# Fitting an antibody Fv to FrhD

The site considered here on coenzyme F420 hydrogenase subunit delta (FrhD) of *Methanocaldococcus jannaschii* posed a problem of mixed chemistry. Carboxylates and exposed backbone lay among prolines and aromatic rings, so a binder had to cover nonpolar surface while compensating polar groups for lost water.

Target: MNETMKAEIESQDDELFDLTPSYLKKEIMVLACGNILFADDGFSVHVIEKLNKILTDKEKQKIALVDAGAGAPQQVLTLIDENSKTKKIIVVDVIDWGIKPGEIKIIEKDELPNPKYHRLDSHDWPLAPLLREVAEKYNIEVKVVGCQAKYISEPDVYIGLSEEVEKAVDKAVEIILRELRGD

Starting Fv: VH: QVQLVQSGAEVKKPGASVKVSCKASGYTFTYYYMHWVRQAPGQGLEWMGDINPRSGGTNYDEKFQGRVTMTRDTSISTAYMELSRLRSDDTAVYYCARGYYRLWPGYMDVWGQGTTVTVSS VL: DIQMTQSPSFLSASVGDRVTITCRASQGISSYLAWYQQKPEKAPKRLIYAASSLQSGVPSRFSGSGSGTEFTLTISSLQPEDFATYYCQQWNSYPYTFGQGTKLEIK

In silico complex, binder last:
């Protein structure tokens, strides 16, 4: 559990017996997928770290920055229900589409796989069809900001991004800020 | 360099089983689904199933359910496909191919060299 | 299961020609379609992912278009190394399925 998620939970501790995660009490979730310990897999964490420094305290009342790193992002999504305040999810992750390292692709909700056609008897759902199912069930806006990775070091620990992916962090932050601020 | 190296050709009799290996190198094995695709002589490509190497979870095409088992050993970055109760129409080249797992494992960017399995009496 | 139908199944063309291969899905697959090239006795090679995105290192004479149920692969000026069999593949939903292939031969 990273420091951002712990801080969000601690701000909600005043409520007696309310165990709802604080990120579900905010209208916008920026969900970072990947692990800072494994080179380019840390792309999304660097993005939300920069967003955390740029967003005002007022904006953070509406926007949850969630690091799903060591906890599977599927677990974050499965906690969403009809009582959650979530209206928009921006997923930030690396992709491997065989394009130029550092290139960013934007994927909209209707471009995600249809979960109806992905229903096999498997308990191991890929993230994209789960994201679409949750978004459609609860009428949530979705945008995926994916960056083509060059190098992922897992299982070896290496903190740091390739040059190409490092340059993409600022571009991703700019794209996300425009989305968050209505530009 | 990303590479998938498969085990050698096999000749089997009907009713036997075959187990094909696919050793991965040059990338993080657990970040990519491993797909198995076969191609009968003179025919097109046929997806058999895949495995998530992190969890071990599998998805099989219905026509192979009950005969196919896909496994992996993460300590040696190797995936396996076993097909049992072989028939002459299982004669094919069997390929492993990887696809990125976190969003979805759908397309296959790197393929093994193929393993020829011949089933004859 | 989503059936993928390619047209034509066989194509004879000359070096320098513009060729177009089509792929039709039996159900909507958004843009989740890949194109592969396979030469005799070789593994397939990915050319295009997500209908229109060209793989790094693939010559720019290759292009893809389409969404939903109708997709095309175009080679703008055919080269000798382009004579191969081409497959489309949907990756929208399980089971993943391939088109039957288009064999492109030199005239």

All structures and binding outcomes were computed by a model, not measured. Numbering is sequential within each chain. Binder residues are marked VH or VL, and unmarked residues belong to the target.

## 1. VH P105M and VL S93D

Initially, VH P105 rested against P126 and VL S93 against Y117. Mutating both left predicted binding essentially unchanged. The methionine still met P126, and the aspartate hydrogen-bonded to the K116 and Y117 backbone, but loss of the salt bridge between VH R98 and D96 may have offset these gains.

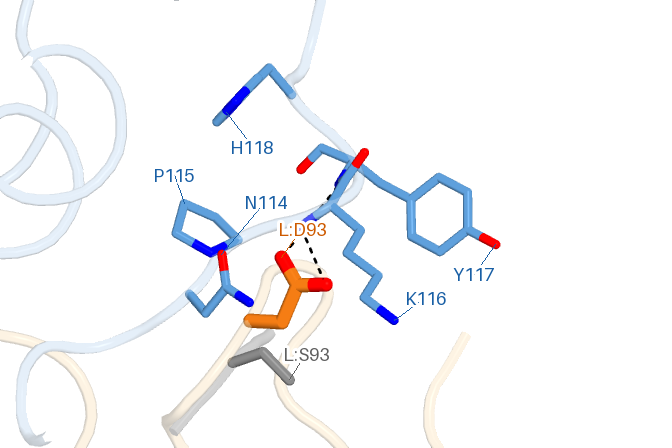
VL S93D, with the old side chain in gray, the new in orange and target residues N114 to H118 in blue. Each close-up shows one of several predicted models, with close polar atoms joined by dashes; the text goes by what most predictions agree on, which may be fewer bonds.

## 2. VH D109K and VL Y94M

VH D109 lay near the like-charged D96, while VL Y94 touched H118 and paired with the Y117 backbone. The variant was a comparable predicted binder and was set aside. The lysine formed a salt bridge with D96, but the methionine lost H118 and VH Y31 lost its bond to D41, possibly cancelling the benefit.

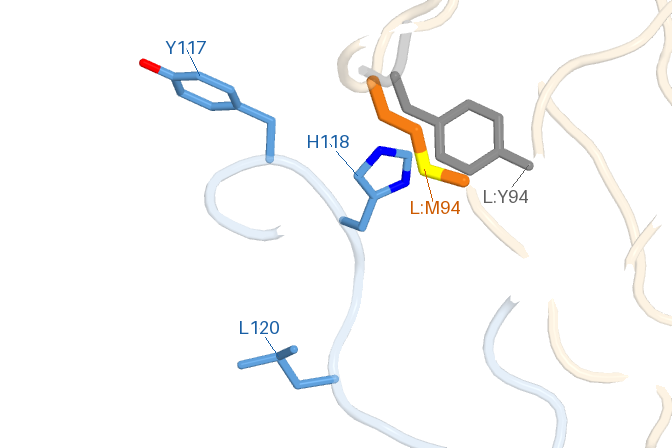
VL Y94M beside target Y117, H118 and L120.

## 3. VH G57S/P105S and VL S93D

VH G57 only grazed D124, while VH P105 and VL S93 contacted P126 and Y117, respectively. This combination was a better predicted binder and became the working design. VH S57 settled against D124, VH S105 largely released P126, and VL D93 met P115 and the K116 backbone. Since variant 1 shared the aspartate, the VH mutations probably mattered, although their effects were not separated.

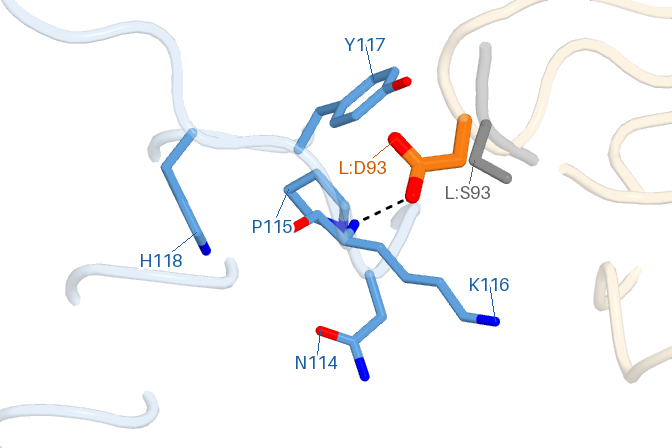
VL S93D against the target segment from N114 to H118.

## 4. VH Y33W

In the working design, VH Y33 hydrogen-bonded to the D124 backbone. Tryptophan made neither a better nor a poorer predicted binder and was not adopted here. Contact with P126 replaced the hydrogen bond, apparently an even exchange.

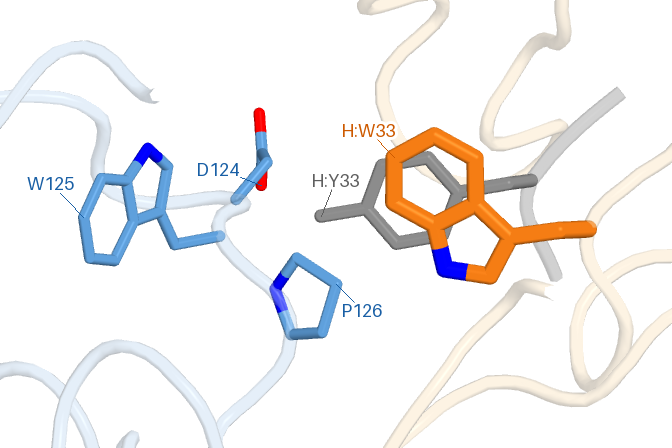
VH Y33W near target D124, W125 and P126.

## 5. VH R54Y

VH R54 made only glancing contact with G71. Its replacement gave a poorer predicted binder. The tyrosine hydrogen-bonded to Q75, but the pose shifted, and VH R102 and VH L103 lost backbone bonds to L127 and A128. Disturbing CDR-H3 probably cost more than the new contact supplied.

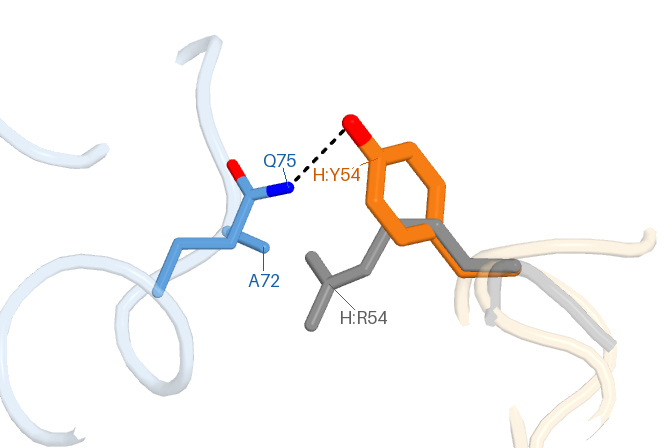
VH R54Y near target A72 and Q75, with the old binder superimposed on the new pose.

## 6. VL D93F

VL D93 touched P115 and hydrogen-bonded to the K116 backbone. With phenylalanine there, the Fv was a poorer predicted binder. The ring lay against N114 and could not replace the hydrogen bond, suggesting that this loop suited a smaller, polar partner.

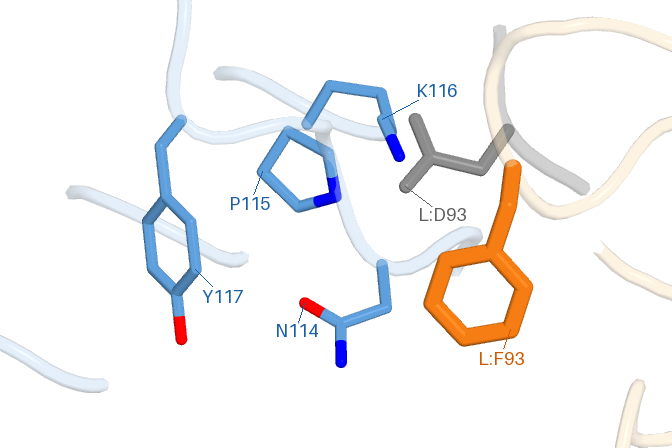
VL D93F beside target N114, P115, K116 and Y117.

## 7. VH Y33W and VL D93S

VH Y33 and VL D93 both bonded to target backbone, at D124 and K116, respectively. The double mutant was a far better predicted binder and became the working design. The indole now spanned D124, W125 and P126, while the restored serine contacted Y117. Only that serine distinguished this design from variant 4, so it may have allowed the broad tryptophan ring to seat more fully.

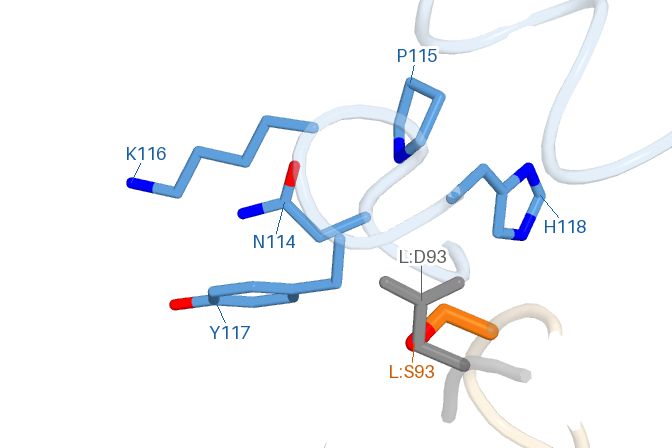
VL D93S alongside target residues N114 to H118.

## 8. VH S57G/D61A/M108F/V110Y

VH S57 contacted D124 and VH D61 brushed L120, whereas VH M108 and VH V110 had no persistent target partner. Predicted binding stayed about level, and the mutations were dropped. The glycine scarcely reached D124 and the other new residues made no steady contact, consistent with peripheral roles.

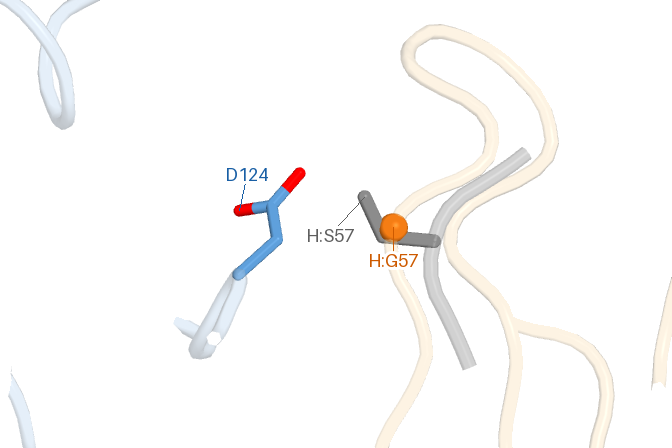
VH S57G next to target D124.

## 9. VH T28I/V110Y and VL S93T

VH T28 hydrogen-bonded to E154, VH V110 lacked steady contact, and VL S93 lay against Y117. The result was a similar predicted binder, so the working design stood. The isoleucine reached F38 and VL T93 bonded to the N114 backbone, perhaps balanced by lost contacts of VH L103 with V144 and VL W91 with W97.

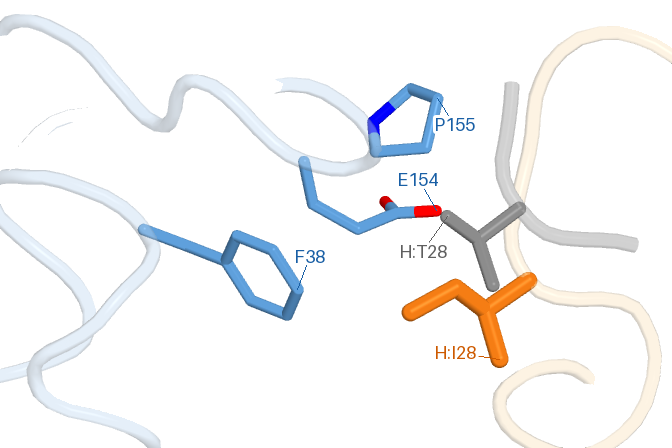
VH T28I among target F38, E154 and P155.

## 10. VH N52Y/S57G

VH N52 hydrogen-bonded to D124, which VH S57 also touched. Replacing both made no appreciable difference to predicted binding, and the pair was not retained. The tyrosine merely skimmed Q74 and the glycine D124, suggesting that the original contacts were dispensable.

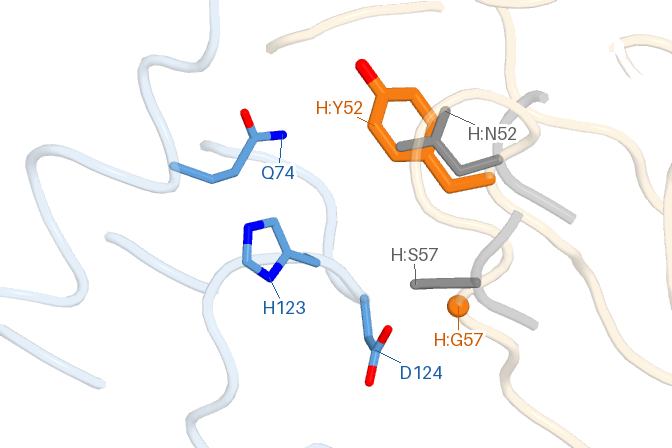
VH N52Y/S57G near target Q74, H123 and D124.

## 11. VH V110Y

VH V110, which had no stable target contact, was next mutated alone. The variant was a roughly equivalent predicted binder and was not kept. Tyrosine also failed to engage the target, which probably explained the tolerance.

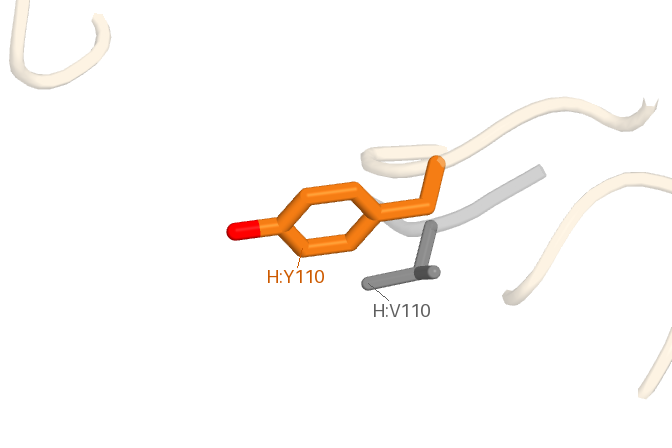
VH V110Y, with no target residue near enough to draw.

## 12. VH T28I/S57G

VH T28 held E154 through both side chain and backbone, and VH S57 leaned on D124. A slightly better predicted binder resulted and became the working design. The isoleucine kept the backbone bond and added F38 and P155, plausible partners for a branched hydrocarbon. Each mutation had also appeared in neutral variants, however, so neither could take sole credit.

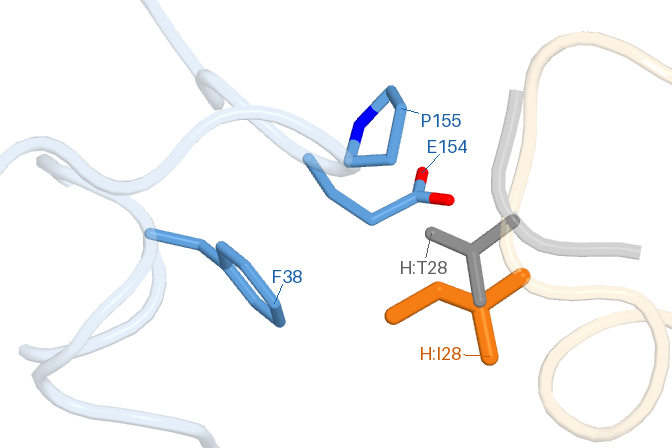
VH T28I with target F38, E154 and P155.

## 13. VL S31V/P95I

VL S31 sat against W97, while VL P95 made no lasting target contact. This variant was a poorer predicted binder. The valine still touched W97 and the isoleucine found no partner, so local contacts did not explain the decline. Removing the proline may have altered CDR-L3, but that mutation was not tested alone.

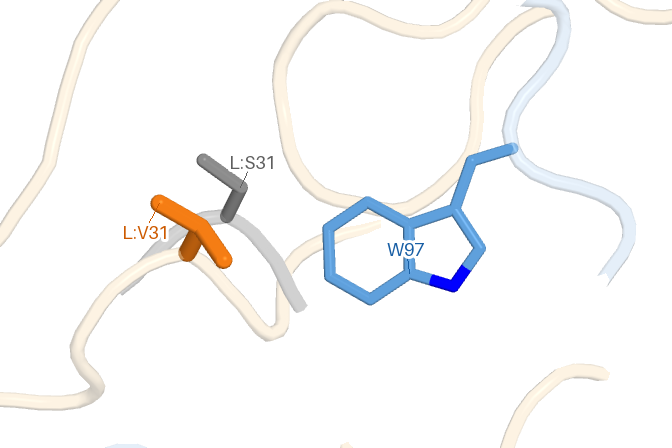
VL S31V beside target W97.

## 14. VH Y101N

VH Y101 hydrogen-bonded to D41. Asparagine yielded a poorer predicted binder. Presumably too short to reach the carboxylate, it made no steady contact, and the flanking VH Y100 and VH R102 lost bonds to the backbone of D96 and L127, respectively.

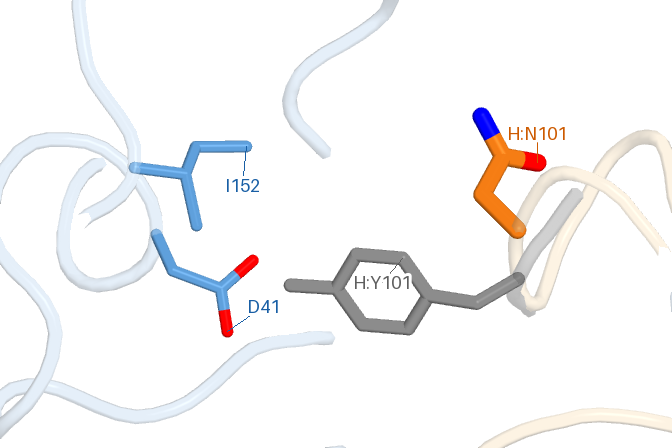
VH Y101N near target D41 and I152.

## The final design and the preferences of the site

Variant 12 was the best overall. It differed from the start by VH T28I/Y33W/P105S and was a far better predicted binder, with a confidently modelled interface.

Final Fv: VH: QVQLVQSGAEVKKPGASVKVSCKASGYIFTYYWMHWVRQAPGQGLEWMGDINPRSGGTNYDEKFQGRVTMTRDTSISTAYMELSRLRSDDTAVYYCARGYYRLWSGYMDVWGQGTTVTVSS VL: DIQMTQSPSFLSASVGDRVTITCRASQGISSYLAWYQQKPEKAPKRLIYAASSLQSGVPSRFSGSGSGTEFTLTISSLQPEDFATYYCQQWNSYPYTFGQGTKLEIK

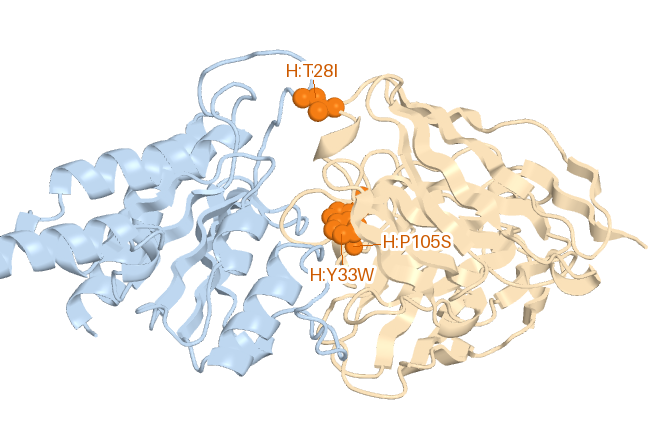
The final complex, with the target in pale blue, the binder in pale orange and side chains differing from the start as orange spheres.

CDR-H3 formed the centre of the modelled interface. VH R102 made salt bridges with D41 and D93, VH L103 paired with the L127 and A128 backbone, and VH W104 joined VL Y32, VL Y49 and VL W91 around W97. These residues were never mutated, so their importance was inferred from structure alone.

The predictions favored a long hydrogen-bond donor, tyrosine, at VH 101, and a broad tryptophan ring at VH 33 combined with a small polar residue such as serine at VL 93. More tentatively, they favored a branched hydrophobe at VH 28. They disfavored tyrosine at VH 54, phenylalanine at VL 93, asparagine at VH 101 and the VL S31V/P95I pair, and gave no reward for bulk at VH 110. Overall, they favored closer packing around the edge of the site that left the hydrogen bonds of CDR-H3 intact.